Scientist: This site on Ribonuclease 3 from a Myxococcales bacterium mixes nonpolar helix surface with charged side chains and the exposed backbone of a loop. How does a nanobody cover the greasy parts without stranding polar groups away from water?

The target sequence is: MSKDLDGFERALGYDFRERALLEEALTHRSFANEARDAAVRDNERLEFLGDSVLGMIVSELLSDAFPSADEGELTRRRADIVCEASLAEVARELAIGEALRIGRGEEQTGGRSKPRLLACALEAVIGGAYRDTGFDACVGIVRRLFGDRLAGATPGSDDHKSRLQELVQSRGGSPPTYRVLGHRGPDHARVYEVHVRAGQGVEGTGEGRSKIEAEQAAARMALDALEARAGDGVERGT

The starting nanobody is: DVQLQASGGGSVQAGGSLRLSCVASQNVDDDWALGWYRQVPGSQRERVALIFKPLTFYAGSVEGRFTISRDNAKNSIYLQMNNLKPEDSAVYYCRASKNRNYWGQGTQVTVSS

Backbone model:
């Protein structure tokens, strides 16, 4: 178990009364399967509970923020917030991968970075907090962790990737593909460079302090180039 | 196009208070997500506080000490910072977002022990 569980609780903004609930929430099945102590519990039951608790809290917050939105829009917004990719990003911000207990086999396959394991552990932490102190503690945690995503306003991100995909595919082109060209700078100030290529000869490059931010910048350049070509009425060959 | 002008930074001893202000060049109503972020050299920019419609959100490290507010009549966003700690020293940036992100130029906060 990582020695920095106190640091994890500070990042989470919640101090567990029963530390064992946090330890269980951070225990993947692969670790429990290798344990000699049959009392070691994996996080799957806490994940099951946490999924429901998170969904309820997000639904309520969305209803409060968007009182005129219909159920379909609320459902779409909730899905975007609680999908595997979104939960994995939040989990990375908390350094959950470093705090996880995983088995040796899972470690060798890069388990600490897998989106599914990260997302499931985050839900299990929420389920653990629910068991520890109850619903109000979970409301606090979710508000702290998901504020930007609830507002639909992630810093450094306009939804250029989605718009590029829609535009290219509406014209019959292949979906965009992104490739990291490299990175520079110290670990805590890393700058990534990304290239995007899509159908009809569309491409772009961009930089950002995360791979996702760089991808959005690359998509923005590709969109600008595509709009300039539309003004000419000439399609560029391969 | 929205320009944001941040002010109110400065130096203060630990335990002190500061109030940051940010004025937008055009009307920013409740449909805008408004926030304060901070950055220490060599680190990623982190969210300190966010206000969106009736909801407010805070980083765990500042909850209970910092308060974000807005004054739509003045197109202004505020961050009241109480019980400041040396760890709060950073450049603070305001942000306004609707379809795009707009950032202020930043204001330095320095907290000495």

Colleague: All the structures here are models, and every effect on binding is a computed estimate that no experiment has tested. Numbering runs sequentially along each chain, with no antibody scheme. At the start, the binder's CDR2 loop lies against the target's helices around A65 and G147, while its framework and CDR3 reach the target's D148 and the loop around A153. Each trial is compared with the parent sequence, the best design up to that point.

Scientist: What does L to R at position 50, in CDR2, do?

Colleague: It is predicted to weaken binding greatly. Leucine rests against the target's G147 and D148, and with arginine the model cannot place the binder reliably. Although an aspartate is nearby, there may be too little room for a long, charged side chain.

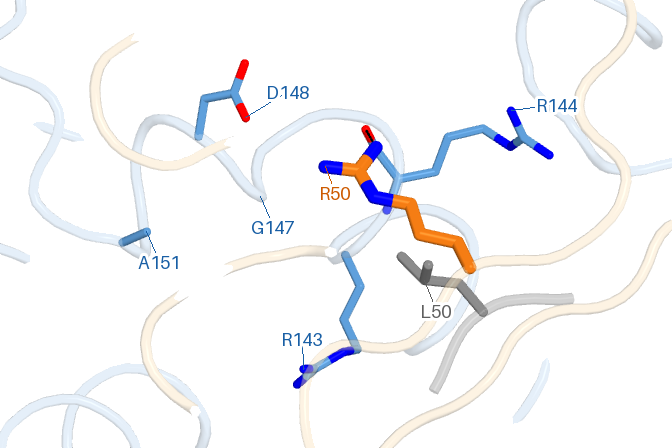
L to R at position 50 is shown near the target's G147 and D148, with the old side chain gray, the new one orange and target residues blue. Each close-up shows one of several predicted models, with close polar atoms joined by dashes; only those that persist from model to model count as bonds in the text.

Scientist: And K to R at position 53, in the same loop?

Colleague: That is a predicted gain. Lysine lies against the target's A65 and F66. Arginine keeps that contact and adds a hydrogen bond to the backbone of A65, probably because its broad guanidinium group offers donors where lysine cannot. R53 joins the parent sequence.

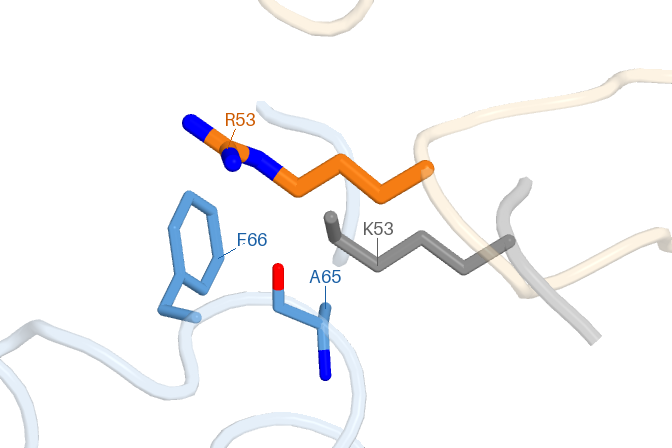
K to R at position 53 is shown with the target's A65 and F66.

Scientist: What about F to L at position 52 with L to I at position 55?

Colleague: The pair brings a large predicted loss. In CDR2, F52 covers the target's A65, F66 and A151, and L55 meets L61 and A65. The variant has no dependable binding geometry. Both replacements are hydrophobic, so shape may matter, but their effects cannot be separated.

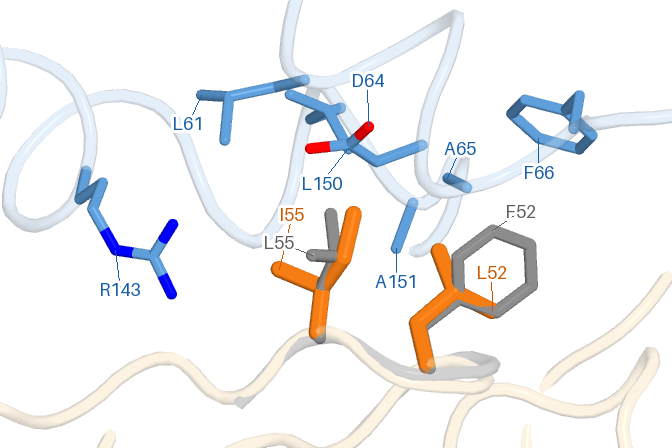
F to L at position 52 and L to I at position 55 are overlaid on the parent's pose near the target's L61, A65, F66 and A151.

Scientist: How does F to Y at position 57 fare?

Colleague: It is predicted to impair binding severely. This CDR2 phenylalanine lies across the target's R143, G147 and L150, where glycine's lack of a side chain lets a ring approach the helix closely. Tyrosine leaves the placement uncertain, perhaps because its hydroxyl finds neither space nor a partner.

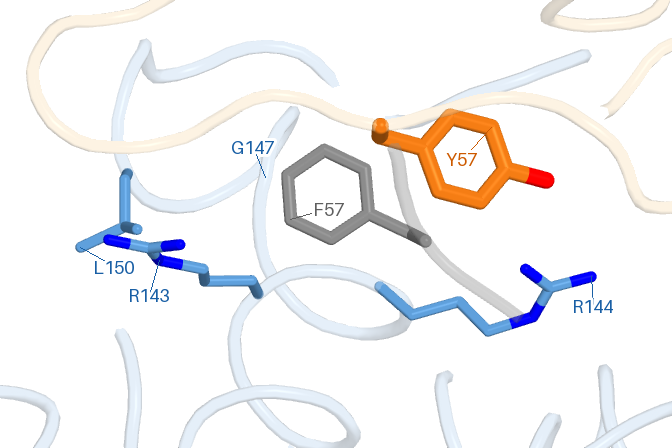
F to Y at position 57 is shown among the target's R143, R144, G147 and L150.

Scientist: Then F to E at position 57?

Colleague: The predicted loss is large, and no credible complex emerges. Glutamate could in principle pair with the target's R143, but it likely gives up the ring's nonpolar cover of G147 and L150 and puts a charge there instead.

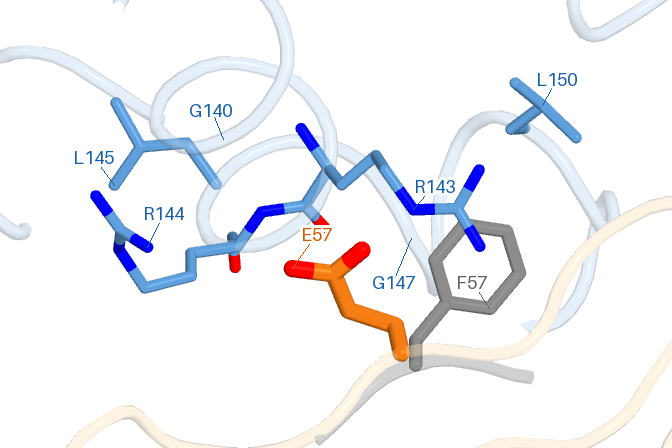
F to E at position 57 is overlaid on the parent's pose beside the target's R143, G147 and L150.

Scientist: What happens with R to K at position 95, in CDR3?

Colleague: Predicted binding is essentially unchanged. Arginine forms a salt bridge with the target's D148, whereas lysine makes no lasting contact and the binder shifts. That bridge seems dispensable. The parent sequence keeps arginine.

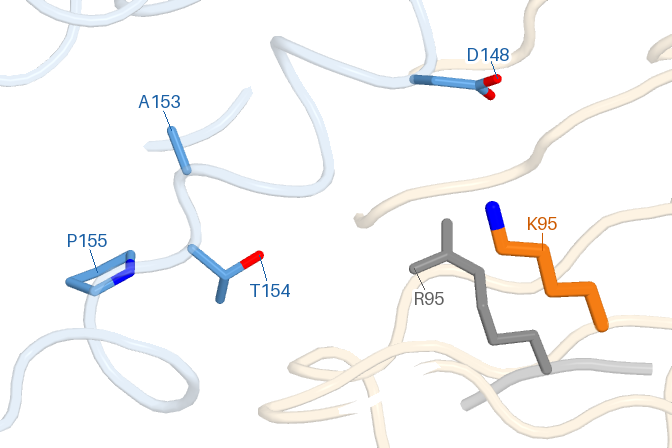
R to K at position 95 is shown near the target's D148, A153 and P155.

Scientist: And A to W at position 33 together with R to H at position 100?

Colleague: They are predicted to weaken binding sharply. A33, in CDR1, just grazes the target's A151. R100, in CDR3, pairs with the target's D224 while sitting near the like-charged R220. The variant's position is unresolved. Tryptophan may crowd the interface, but either mutation could be responsible.

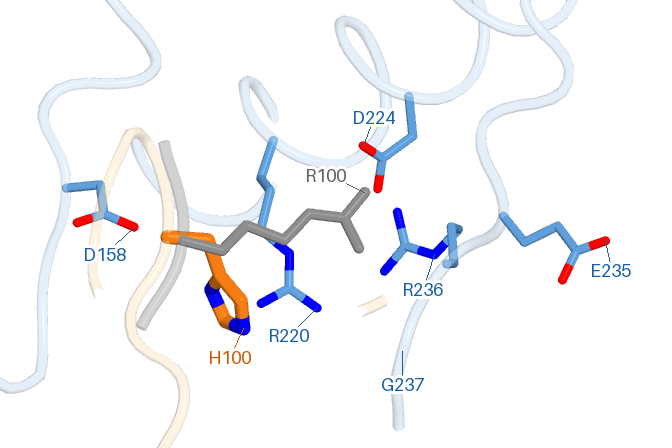
R to H at position 100 is overlaid on the parent's pose near the target's R220 and D224.

Scientist: What about F to Y at position 52 plus F to M at position 57?

Colleague: That is a large predicted loss, with no trustworthy arrangement of the chains. One mutation adds a hydroxyl to the ring facing the target's A65, F66 and A151. The other replaces the ring over G147 with a flexible chain. This trial cannot apportion the cost.

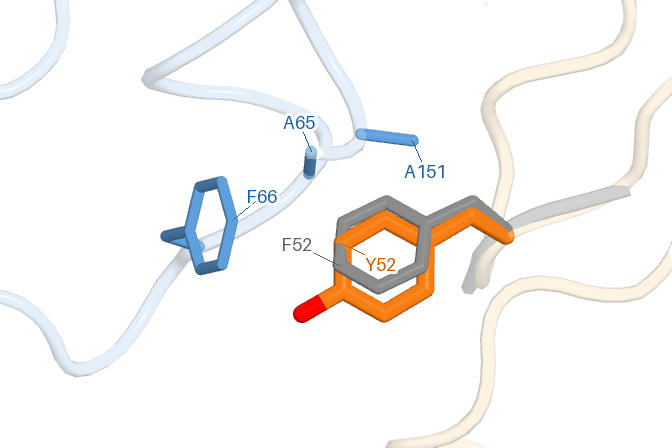
F to Y at position 52 is overlaid on the parent's pose with the target's A65, F66 and A151.

Scientist: And F to L at position 57, alone?

Colleague: It is predicted to impair binding heavily. Leucine is nonpolar, yet the model no longer settles on a fit. Taken with tyrosine and glutamate, this suggests that the surface formed by the target's R143, G147 and L150 suits a flat, unsubstituted ring.

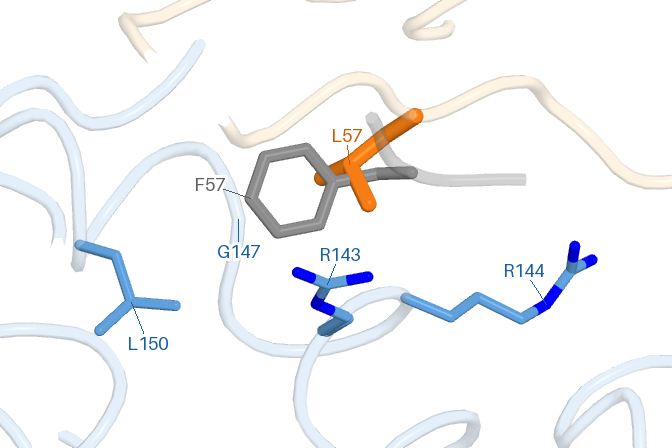
F to L at position 57 is shown against the target's R143, G147 and L150.

Scientist: How does L to Q at position 50 compare with the parent sequence?

Colleague: It is predicted to weaken binding. Glutamine still touches the target's D148 and forms a hydrogen bond to the backbone of G147, but the binder moves. That bond may not repay the cost of taking an amide out of water. Both replacements here point to a preference for a compact nonpolar side chain.

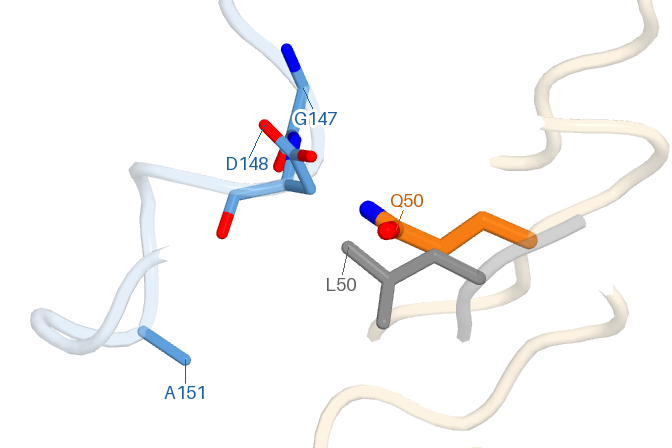
L to Q at position 50 is shown with the target's G147, D148 and A151.

Scientist: What does N to S at position 99, in CDR3, do?

Colleague: It makes no appreciable predicted difference. Asparagine only brushes the target's D158, and serine has no persistent partner, though the binder's R95 picks up contact with the target's P155. The position seems peripheral, and asparagine stays.

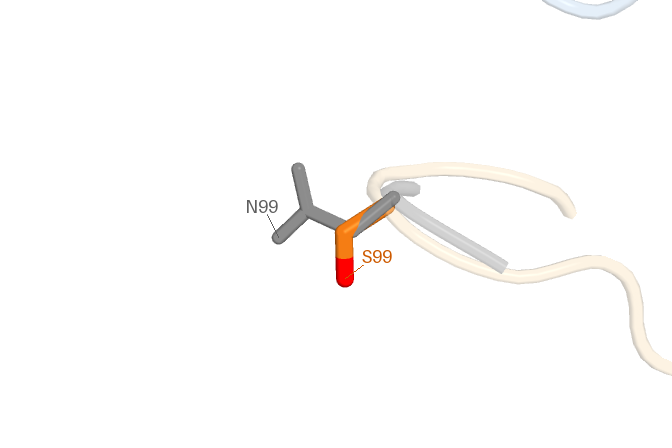
N to S at position 99 is shown with the old binder laid onto the new pose and no target residue close enough to draw.

Scientist: And R to H at position 53 with F to V at position 57?

Colleague: Together they give a large predicted loss, and the binding mode becomes uncertain. Histidine may be too short to reach the target's A65 backbone as arginine does, and valine offers much less surface to G147 and L150. Neither effect is isolated.

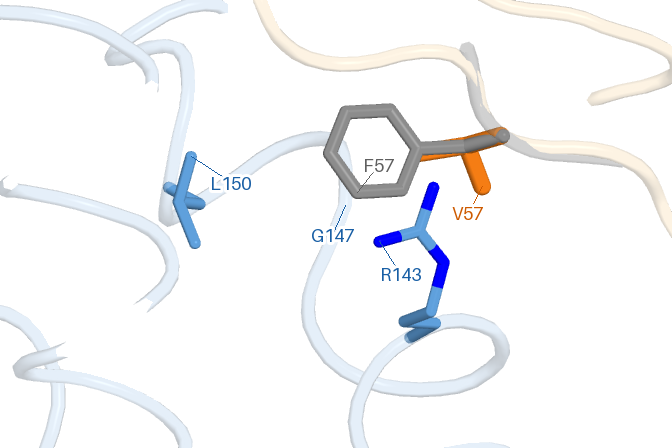
F to V at position 57 is overlaid on the parent's pose near the target's R143, G147 and L150.

Scientist: What about L to F at position 55 and Y to N at position 58, both in CDR2?

Colleague: This combination is predicted to impair binding greatly. L55 fits against the target's L61 and A65, while Y58 has only glancing contact with R144. The model finds no convincing placement afterward. Phenylalanine could be too bulky, or tyrosine could be supporting the binder's own loop.

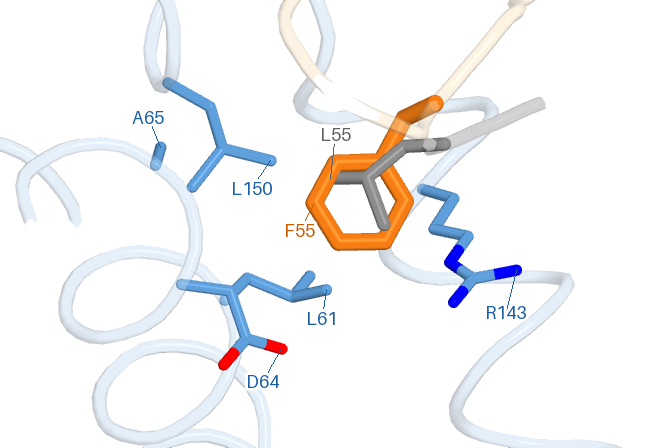
L to F at position 55 is shown near the target's L61, A65 and R143.

Scientist: And L to Q at position 55?

Colleague: That is a predicted loss. Glutamine exchanges leucine's contact with the target's L61 and A65 for a hydrogen bond to R143, and the binder repositions. Covering the nonpolar patch appears to be worth more than that bond.

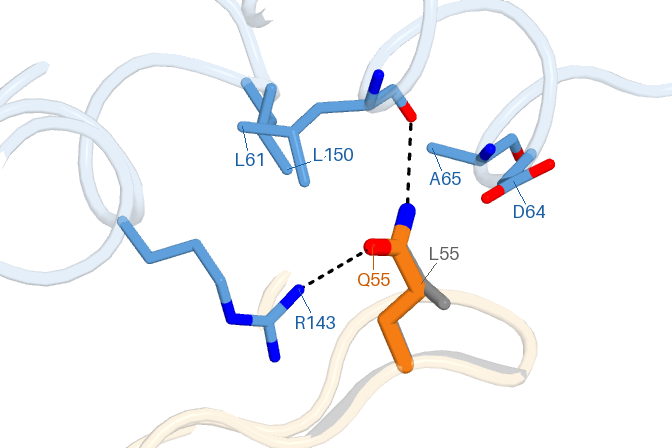
L to Q at position 55 is shown near the target's L61, A65 and R143, with the old binder laid onto the new pose.

Scientist: What follows from R to G at position 95?

Colleague: It is predicted to weaken binding. The salt bridge to the target's D148 disappears, the binder shifts, and its framework Y37 loses a hydrogen bond to D148 too. Since lysine also lacks the bridge and is tolerated, the likelier cause is the missing bulk or positive charge, or a looser backbone.

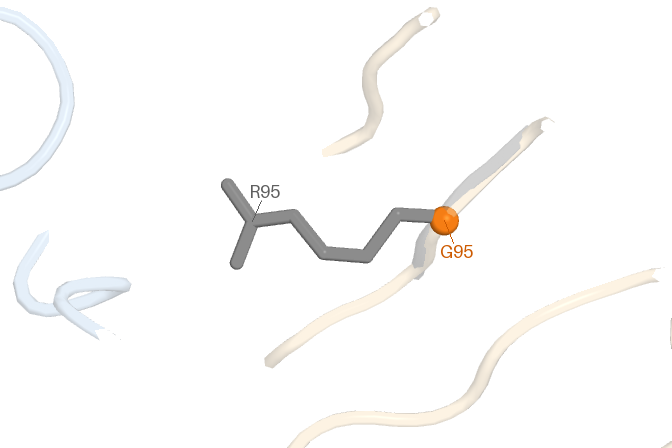
R to G at position 95 is shown with the old binder laid onto the new pose and no target residue within drawing range.

Scientist: How about R to T at position 100 with N to G at position 101, in CDR3?

Colleague: They are predicted to strengthen binding. Position 100 leaves the target's D224 and the repulsive R220, and threonine settles against K161. N101 only skims the target's A153 and T154, whereas glycine's backbone forms hydrogen bonds with D159 and S162. Smaller residues may let the loop approach this helix.

The binder also shifts. Its D1 gains a salt bridge with the target's K161, though near the like-charged E215, and its Q39 bonds to the target's S170. Its Y37 and R95 both let go of D148. The credit belongs to the pair, and both mutations enter the parent sequence.

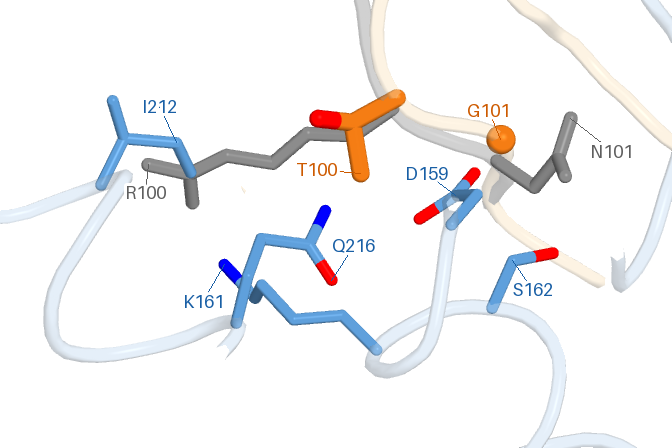
R to T at position 100 and N to G at position 101 are shown with the target's D159, K161 and S162, the old binder laid onto the new pose.

Scientist: And L to Q at position 34 with S to K at position 97?

Colleague: They are predicted to improve binding, and both are kept. Position 34, in CDR1, has no stable target contact before or after. In CDR3, S97 scarcely reaches the target's G152 and A153, while the longer lysine donates a hydrogen bond to the G152 backbone and lies along A153. Meanwhile, the binder's R95 loses a salt bridge with the target's D159, and G101 loses its bond to S162. Lysine offers the visible explanation, but an indirect contribution from Q34 remains possible.

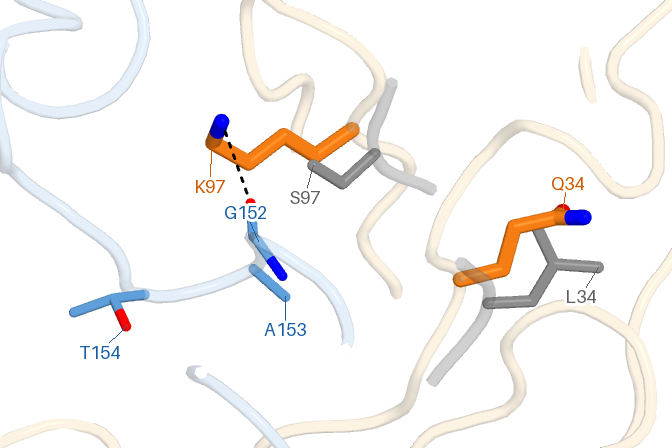
S to K at position 97 and L to Q at position 34 are shown with the target's G152, A153 and T154.

Scientist: Which design comes out best overall?

Colleague: The one carrying Q34, R53, K97, T100 and G101. It shows a large predicted gain over the start, although its modeled interface is only moderately certain.

Its sequence is: DVQLQASGGGSVQAGGSLRLSCVASQNVDDDWAQGWYRQVPGSQRERVALIFRPLTFYAGSVEGRFTISRDNAKNSIYLQMNNLKPEDSAVYYCRAKKNTGYWGQGTQVTVSS

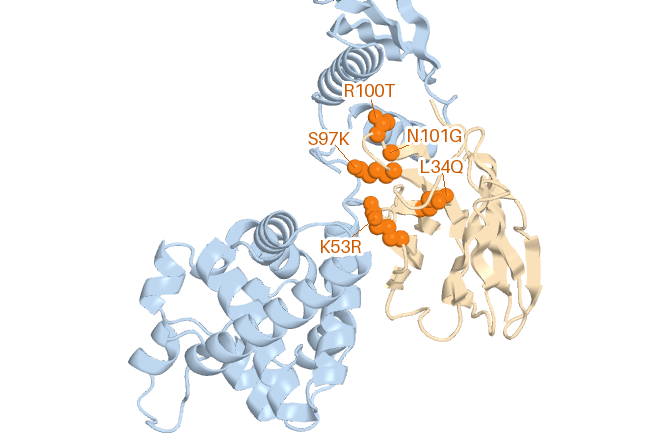
The whole final complex is shown with the target pale blue, the binder pale orange and the side chains that differ from the start as orange spheres.

Scientist: So what does this target want from a binder?

Colleague: The predictions favor a closely fitted nonpolar CDR2. That means phenylalanine at position 57 over the target's G147 and L150, leucine at 55 against L61 and A65, and leucine at 50, which ends up against A153. F52 covers A65, F66 and A151, though it is never changed alone.

Around that core, they favor long donors that reach the target's backbone, with R53 at A65 and, less certainly, K97 at G152. Position 95 does better with a long basic residue than with glycine, and the small pair T100 and G101 suits the surface around the target's D159 and K161. In the final model, the framework adds salt bridges from R47 and E63 to the target's D148 and R144, while W103 lies against Q165 and E166.

The predictions argue against polar or charged replacements at positions 50, 55 and 57, even where they add a hydrogen bond, and against assuming that a similar side chain can stand in for F57.